# Substitutions in a nanobody against the bacterial ATP synthase epsilon chain

Target, the bacterial ATP synthase epsilon chain: MALNVELVSPTQQVWSGQAVMVSARTTDGDLGILPGHTPLFGVLVDGAVSIKGVDGTTKEFNVQGGFLSVSNNRVSILTESVN

Starting nanobody, numbered sequentially along the chain: QVQLVETGGGLVQPGGSLRLSCAASGFTFSDANAGWARQVPGKGLEWVSYINDEGNALYQDSVKGRFTISRDNAKSTVYLQMNSLKPEDTAVYYCATLYYDEEEDPLKVSWGQGTQVTVSS

Folding the sequences together gives this model.
């Protein structure tokens, strides 16, 4: 029971793997995404995306804009740049 | 073999319209998510629009209300209708797809060759 997560920019795949939680900030507010989340589609604002992997580690990425897509435990984070 | 082919670019005056097409082959298009990115001269690539496999669409703020992404799964094609074009929309536009491989691997991203859009008076 995990999320399948891809964090990509137009030039590279920044992070890929299975996660137990993803948090992100959208134009509609801050979100925490867990396995079984209903479909969600949003526009990212500049800020942190946090990915808690199934191995217990947490990675944090500062993203500049982009899109967030959640469906069927697939989380696609399309960003323009990552720090 | 995955292949994406963009068409529909060209030269247009401000306020004009263009429709970009991206024909896909080599994978099950109906299962893929798709998008358009552009490279503005002197800048890096930026995401413009995105459509998931169920047809839900997202747009960058600067194009919202002017651009419409759509898909035709029967033709394995994604479209970008661009209205009310502005000089700052001048860029090479690239089609991208995000799809699962047949294995239990992460999503894959494939890109087309790009099509030039030039908006100039």
């Amino acid at each position: 029971m995990a999320l399948n997560v891809e964090l990509v920019s137009p030039t590279q795949q920044v992070w890929s793997g299975q996660a137990v939680m993803v948090s992100a900030r959208t134009t509609d507010g801050d979100l925490g995404i867990l396995p079984g989340h209903t479909p969600l589609f949003g526009v990212l604002v500049d800020g942190a995306v946090s990915i808690k992997g199934v191995d217990g580690t947490t990675k944090e990425f500062n993203v500049q804009g982009g899109f967030l897509s959640v469906s069927n435990n697939r989380v696609s984070i399309l960003t323009e740049s990552v720090n | 073999q995955v292949q994406l082919v963009e068409t529909g670019g060209g030269l247009v005056q401000p306020g004009g319209s263009l429709r970009l097409s991206c024909a896909a082959s080599g994978f099950t298009f109906s299962d893929a998510n798709a998008g358009w990115a552009r490279q503005v001269p002197g800048k890096g690539l930026e995401w413009v629009s995105y459509i998931n496999d169920e047809g839900n669409a997202l747009y960058q703020d600067s194009v919202k209300g002017r651009f419409t992404i759509s898909r035709d799964n029967a033709k394995s094609t994604v479209y970008l209708q661009m209205n009310s074009l502005k000089p700052e929309d001048t860029a090479v536009y690239y089609c991208a797809t995000l799809y699962y491989d047949e294995e239990e691997d992460p999503l894959k991203v494939s890109w087309g060759q790009g099509t030039q859009v030039t908006v100039s008076s």

All structures and binding effects here are model predictions, so experiments could show something different.

## Trial 1: Y50A, N52H and Y59R

Will the target be bound less tightly after Y50A, N52H and Y59R in the nanobody's CDR2?

Prediction: Yes, less tightly.

Y50 lies against target F67, S69 and L78, N52 meets target F41, and Y59 grazes target V43 and F67. The variant cannot be placed reliably, but alanine plausibly leaves this largely hydrophobic patch uncovered. The starting design remains the parent, the best so far, on which the next trial builds.

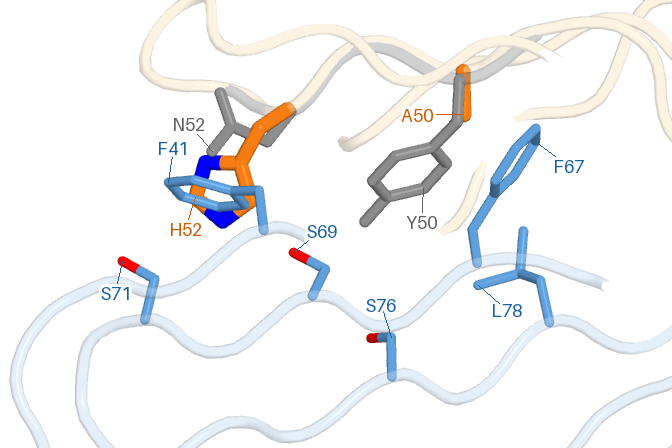
Y50A and N52H, laid onto the parent's pose near target F41, F67 and L78, with old side chains gray, new ones orange and target residues blue. Only one of the repeated predictions is pictured each time, with dashes for its possible hydrogen bonds; the text goes by what most predictions agree on, which may be fewer bonds.

## Trial 2: N56K and L58A

Do N56K and L58A improve the nanobody's predicted affinity?

Prediction: No, affinity is about steady.

Both CDR2 residues touch target F41, and L58 also reaches target G42 and F67. Shortening leucine might be expected to cost hydrophobic contact, and the variant's uncertain pose cannot explain the tolerance. The parent stays.

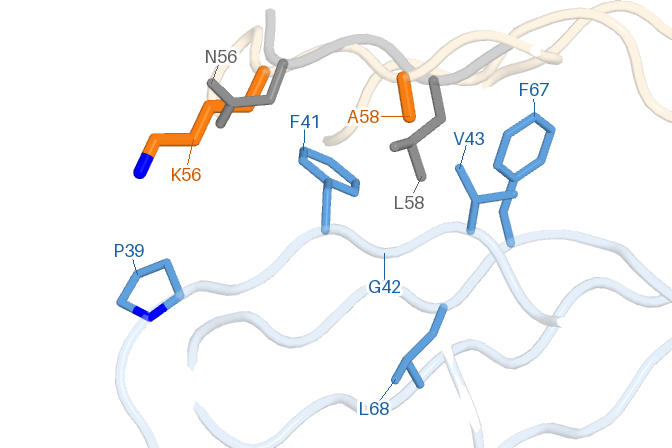
L58A and N56K near target F41, G42 and F67.

## Trial 3: Y50D, N52D and D53Y

Determine whether modelled binding rises after Y50D, N52D and D53Y.

Prediction: No, it falls.

In CDR2, D53 has no lasting contact, while Y50 and N52 cover target F67, L78 and F41. No dependable pose emerges, but burying aspartates against these nonpolar side chains would probably be costly. None is kept.

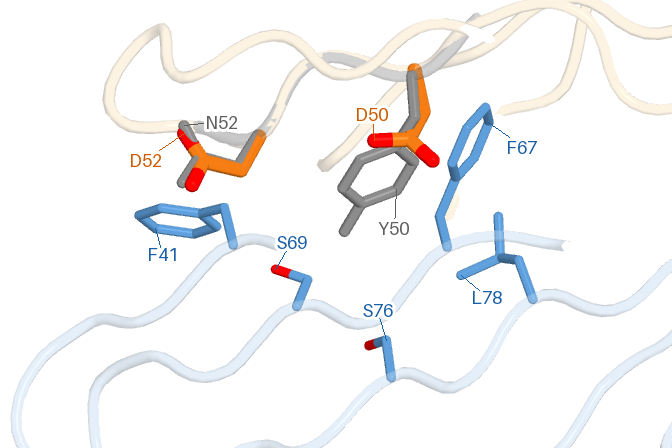
Y50D and N52D, laid onto the parent's pose near target F41, F67 and L78.

## Trial 4: L58I and L107K

In predicted binding, is the L58I/L107K variant an improvement or a regression over the parent?

Prediction: A regression.

L107, in CDR3, rests against target E6 and shares a backbone hydrogen bond with it. Lysine could pair with that glutamate, but target R74 is also nearby and might repel it. With the pose unresolved and L58 changed too, the cause is open. Both are dropped.

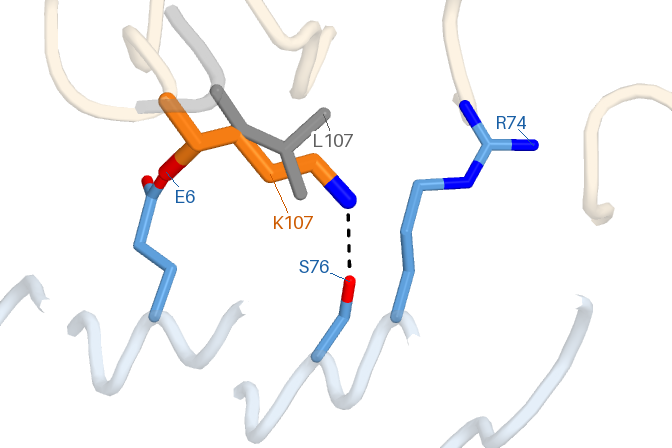
L107K near target E6, R74 and S76.

## Trial 5: D31N, N52Y and V109H

With D31N, N52Y and V109H, would you expect a stronger or weaker binder?

Prediction: Weaker.

D31 in CDR1 only brushes target R74, as V109 in CDR3 does target V8. Tyrosine at 52 might seem a natural partner for target F41, yet could be too bulky for the space asparagine occupies. No reliable pose settles this, and the parent stands.

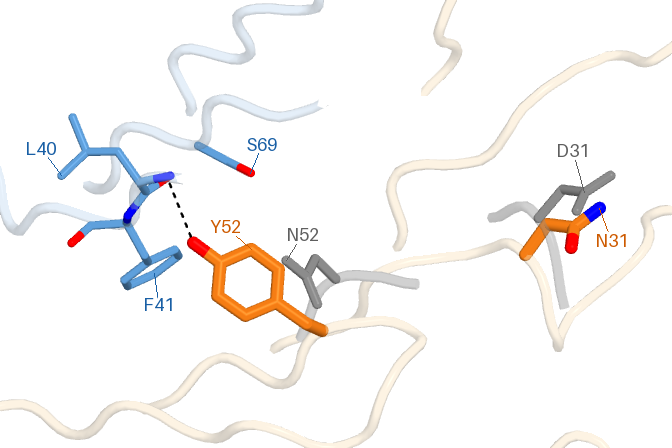
N52Y and D31N, shown with target L40, F41 and S69.

## Trial 6: D31E, N52W and L58I

Is the D31E/N52W/L58I variant predicted to outperform the parent in binding?

Prediction: No, it underperforms.

D31E keeps the charge at a marginal contact, while the other substitutions reshape residues touching target F41. Crowding by tryptophan or isoleucine's earlier branch point could be responsible, though the new contacts are uncertain. None carries forward.

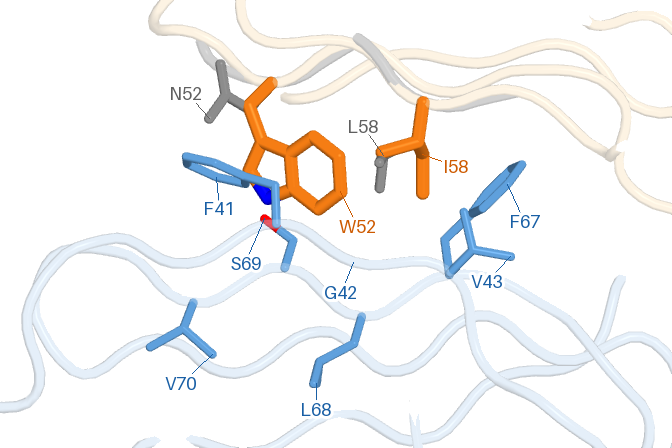
L58I and N52W, laid onto the parent's pose near target F41, G42 and F67.

## Trial 7: L58I and L98Y

Will the target be held less tightly after L58I and L98Y?

Prediction: Yes, less tightly.

L98, in CDR3, makes a hydrophobic contact with target L78, where a tyrosine ring may not fit. However, L58I again accompanies a loss, and without a trustworthy pose neither can be singled out. The parent is retained.

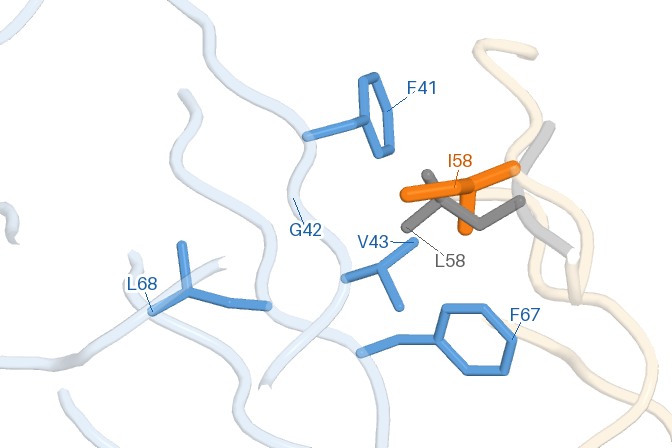
L58I near target F41, G42 and F67.

## Trial 8: N56V and L107F

Can you tell whether N56V and L107F improve modelled affinity?

Prediction: Affinity is about steady.

V56 keeps asparagine's contact with target F41. F107 spreads over target N4, V5, E6 and R74, and binder V109 settles against target V8, but the backbone hydrogen bond from 107 to target E6 disappears. These changes may cancel, and neither substitution is adopted.

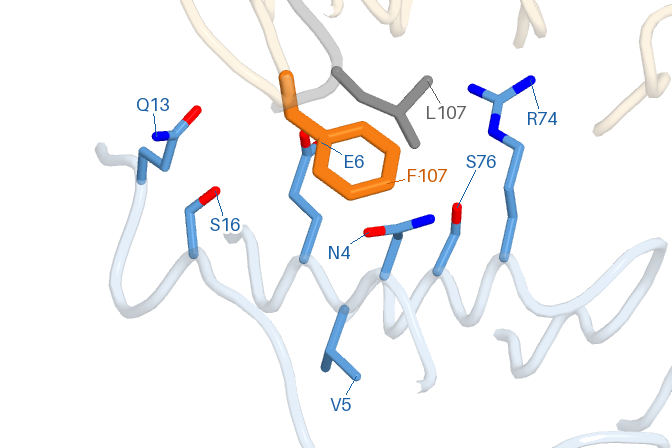
L107F near target N4, V5, E6 and R74.

## Trial 9: N52M, L58W and L107R

Determine whether predicted binding rises with N52M, L58W and L107R.

Prediction: No, it falls.

The variant finds no convincing placement. Larger residues at 52 and 58 may crowd target F41 and F67, while arginine at 107, like lysine earlier, brings positive charge to a position beside target E6 but also near target R74. The parent is unchanged.

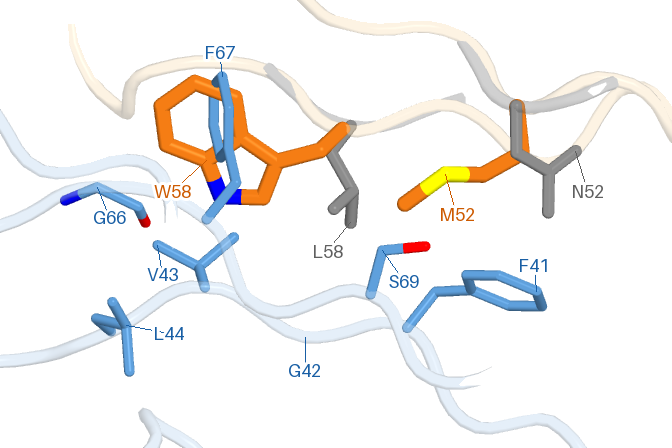
L58W and N52M, laid onto the parent's pose near target F41, G42 and F67.

## Trial 10: D105E, P106L and V109T

Is the D105E/P106L/V109T variant an improvement or a regression in modelled binding?

Prediction: An improvement.

All three lie in CDR3. V109 only skims target V8, whereas T109, similar in shape but bearing a hydroxyl, hydrogen-bonds to target E6. Position 105 has no steady contact either way, and the faint contacts of 106 shift from target E6 and S16 to S16 and G17. Binder L98 gains contact with target E6, and binder L107 with target N4 and V5.

The new hydrogen bond may help, as may a loop freed from proline's constraint, but neither is tested alone. This variant becomes the parent.

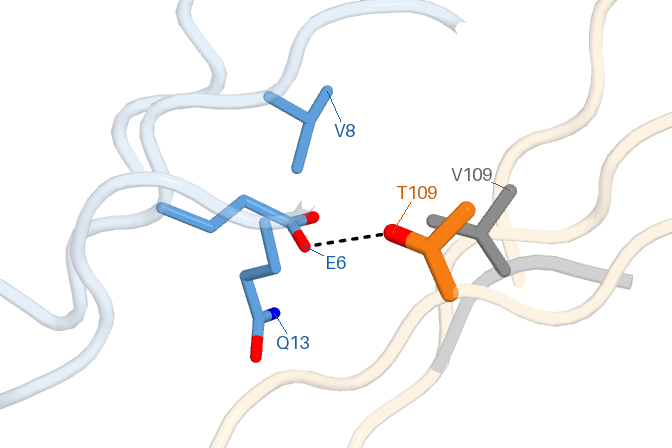
V109T near target E6, V8 and Q13.

## Trial 11: Y59R and L98R

If Y59R and L98R are made, is the expected result a stronger or weaker binder?

Prediction: Much weaker.

Y59 scarcely reaches target F67. L98 now lies against target E6 and L78, with a backbone hydrogen bond to target R74. The variant's pose is unreliable, but a long, charged arginine plausibly fits badly between that leucine and the target's own arginine. Both are discarded.

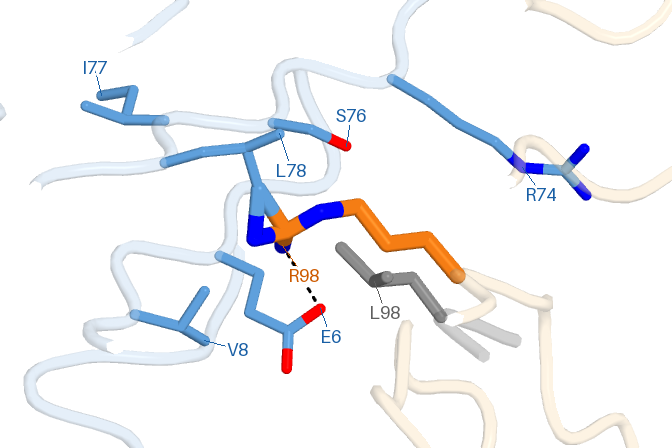
L98R near target E6, R74 and L78.

## Trial 12: N52K and L106I

Is it correct that the N52K/L106I variant outperforms the parent in predicted binding?

Prediction: No, it underperforms by a wide margin.

Lysine replaces a compact, neutral contact with target F41, and isoleucine alters a residue only lightly touching target S16 and G17. The repeated losses involving 52 make lysine a suspect, but no firm pose separates the effects. The parent stays.

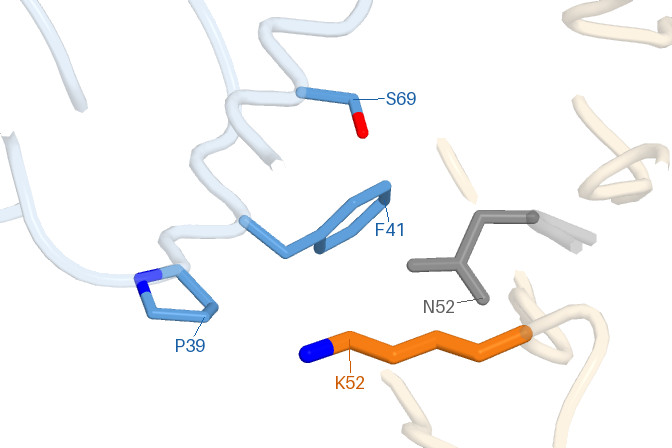
N52K near target P39, F41 and S69.

## Trial 13: N33D, Y100F and E104D

Will the target be bound less tightly after N33D, Y100F and E104D?

Prediction: No, about equally tightly.

In CDR1, N33 grazes target R74 and S76, whereas D33 forms a salt bridge with R74. In CDR3, F100 sits closer to target N4 than tyrosine does, and 104 remains without steady contact. Binder T109 adds a backbone hydrogen bond to target E6 and contact with target V8, while binder L98 loses its E6 contact.

The cost of stripping water from charged groups may offset the salt bridge. None is kept.

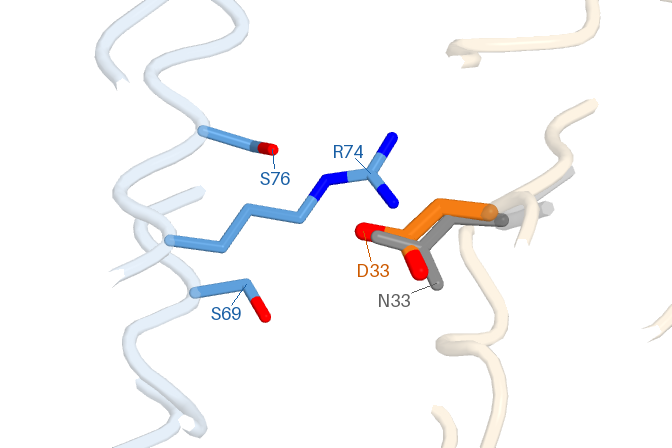
N33D near target S69, R74 and S76.

## Trial 14: L58M and L106F

Do L58M and L106F improve the computed affinity?

Prediction: No, affinity drops sharply.

Both substitutions stay hydrophobic, yet the variant cannot be positioned with confidence. Methionine may fit target F41, G42 and F67 less well, or phenylalanine may disturb CDR3 near target S16 and G17. The parent's contacts do not explain so large a loss, and both are dropped.

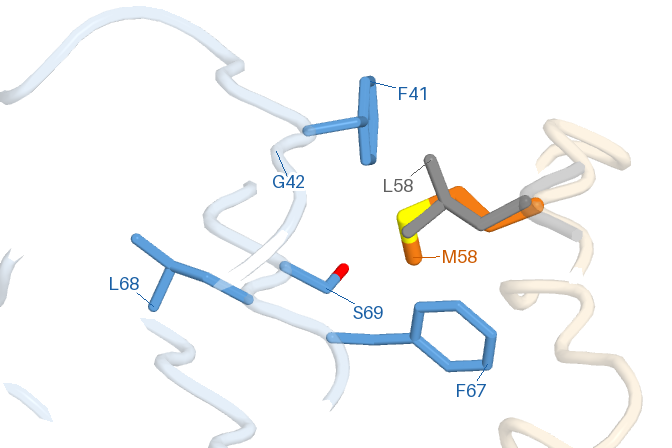
L58M near target F41, G42 and F67.

## Trial 15: Y50L and N56Y

Determine whether modelled binding rises after Y50L and N56Y.

Prediction: No, it stays roughly flat.

L50 keeps tyrosine's contacts with target F67 and L78 but loses target S69, and Y56 touches target F41 as asparagine does. Set beside the alanine and aspartate variants, this suggests that 50 needs hydrophobic bulk more than a ring. The parent stands.

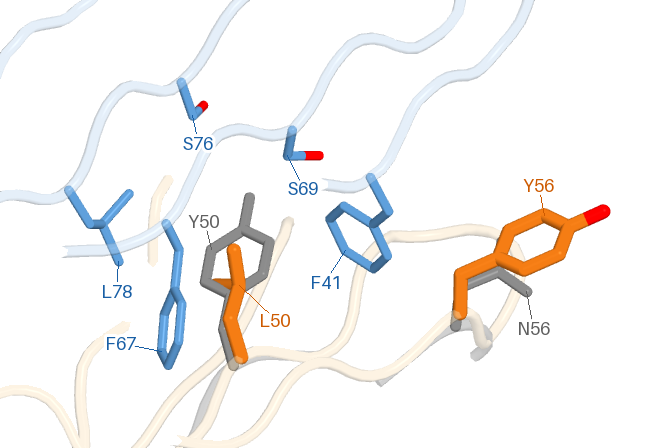
Y50L and N56Y near target F41, F67, S69 and L78.

## Trial 16: N33D and L98H

In predicted binding, is the N33D/L98H variant an improvement or a regression?

Prediction: A regression.

Here D33 hydrogen-bonds to target S69. H98 touches target S76 and L78 but gives up leucine's contact with target E6 and backbone bond with target R74. Binder Y50 trades target S69 for F41, and binder L107 loses backbone hydrogen bonds to target Q13 and S16. Histidine's ring may displace CDR3, although its effect is not isolated. Neither carries forward.

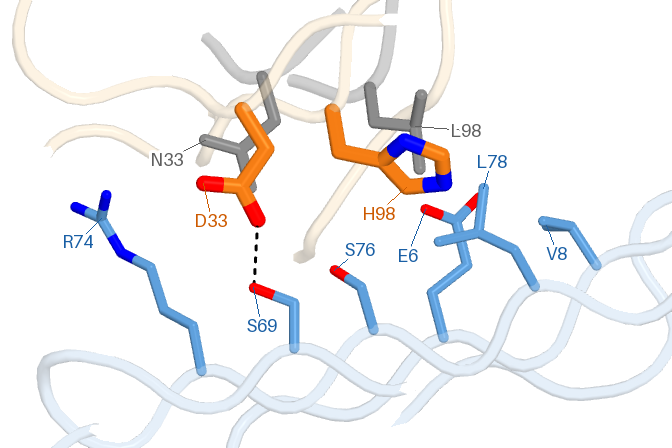
L98H and N33D near target E6, S69, R74 and L78.

## Trial 17: N33D, N56G and L98T

With N33D, N56G and L98T, would you expect a stronger or weaker binder?

Prediction: Neither; it is comparable to the parent.

D33 again hydrogen-bonds to target S69, G56 nearly loses target F41, and the smaller T98 only brushes target E6, S76 and L78. Binder Y50 shifts from target S69 to F41, T109 gains a backbone bond to target E6, and L107 loses one to target Q13. Leucine's close contacts at 98 appear dispensable, but the parent is retained.

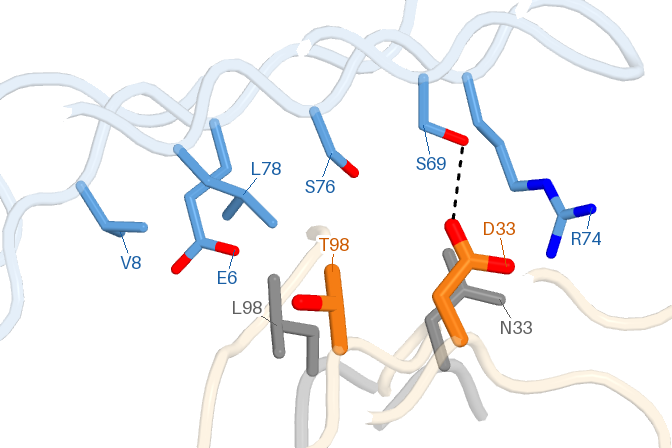
L98T and N33D near target E6, S69, S76 and L78.

## Trial 18: L98T and Y100F

Is the L98T/Y100F variant predicted to outperform the parent in binding?

Prediction: Yes, it outperforms the parent.

T98 again trades leucine's close contacts for light ones. F100, lacking tyrosine's hydroxyl, lies against target N4 and R74, where Y100 only grazes N4. Binder N33 gains a hydrogen bond to target S69, W47 reaches target E80, and Y50 moves from target S69 to F41, while L107 loses its backbone bonds to target Q13 and S16.

A smaller residue at 98 may let the ring settle closer. Each substitution appeared earlier in a level result alongside N33D and another change, so neither earns the credit alone. This variant becomes the parent.

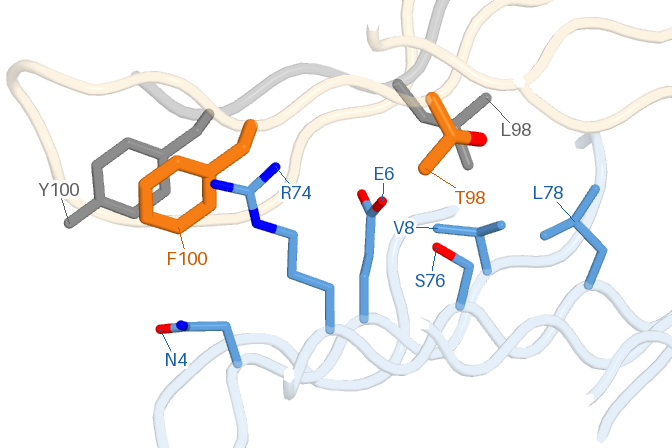
L98T and Y100F near target N4, E6, R74 and L78.

## Trial 19: N56W and L58I

Will the target be held less tightly after N56W and L58I?

Prediction: Yes, less tightly.

W56 adds target P39 to its F41 contact, and I58 adds target V43 to F41, G42 and F67. Binder D31 gains a backbone bond to target R74, and L107 regains those to target Q13 and S16, while W47 loses target E80. These mostly added contacts do not explain the decline, though every L58I variant has fared worse. The parent stays.

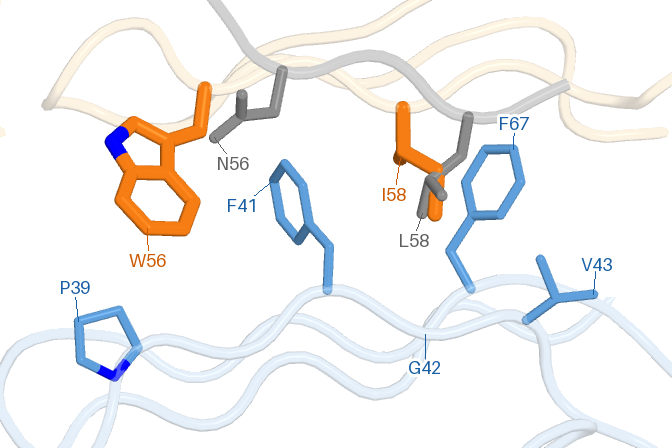
L58I and N56W near target P39, F41, V43 and F67.

## The final design and what this target wants

The best design comes from trial 18 and carries L98T, Y100F, D105E, P106L and V109T. It is predicted to bind far better than the start, with moderate confidence in its modelled interface.

Final sequence: QVQLVETGGGLVQPGGSLRLSCAASGFTFSDANAGWARQVPGKGLEWVSYINDEGNALYQDSVKGRFTISRDNAKSTVYLQMNSLKPEDTAVYYCATTYFDEEEELLKTSWGQGTQVTVSS

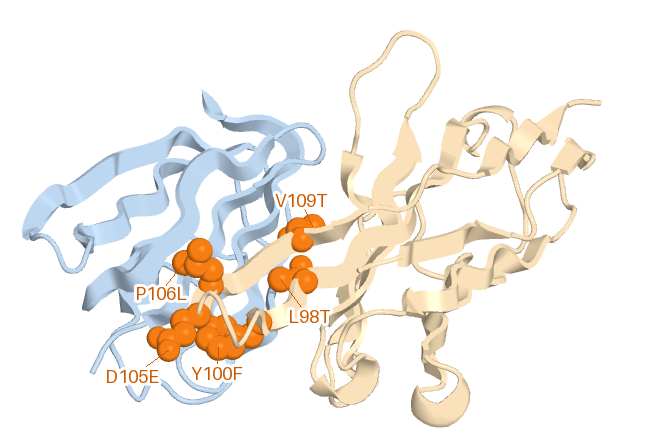
The final complex, with the target pale blue, the binder pale orange and side chains that differ from the start as orange spheres.

The predictions favor hydrophobic cover for target P10, F41, F67 and L78. Binder framework residues L45, W47 and W111, never varied, meet target P10, and W47 also reaches target F67 and L78 and hydrogen-bonds to the backbone of target T79. In CDR2, they favor tyrosine or leucine at 50, asparagine at 52 and leucine at 58, although alanine at 58 is tolerated in one pairing. Position 56 accepts varied side chains.

Along the target's N4 to E6 strand and nearby R74, the predictions favor phenylalanine at binder 100 paired with a small threonine at 98, a hydrophobic residue at 107, and threonine at 109 hydrogen-bonding to target E6. Leucine at 106 touches target G17, and neutral N33 suffices to bond with target S69.

The substitutions to avoid, each seen only in combination, are replacements of N52, alanine or aspartate at 50, isoleucine, methionine or tryptophan at 58, arginine at 59, rings or arginine at 98, isoleucine or phenylalanine at 106, and positive charge at 107. Extra contacts, even a salt bridge, do not by themselves bring better predicted binding.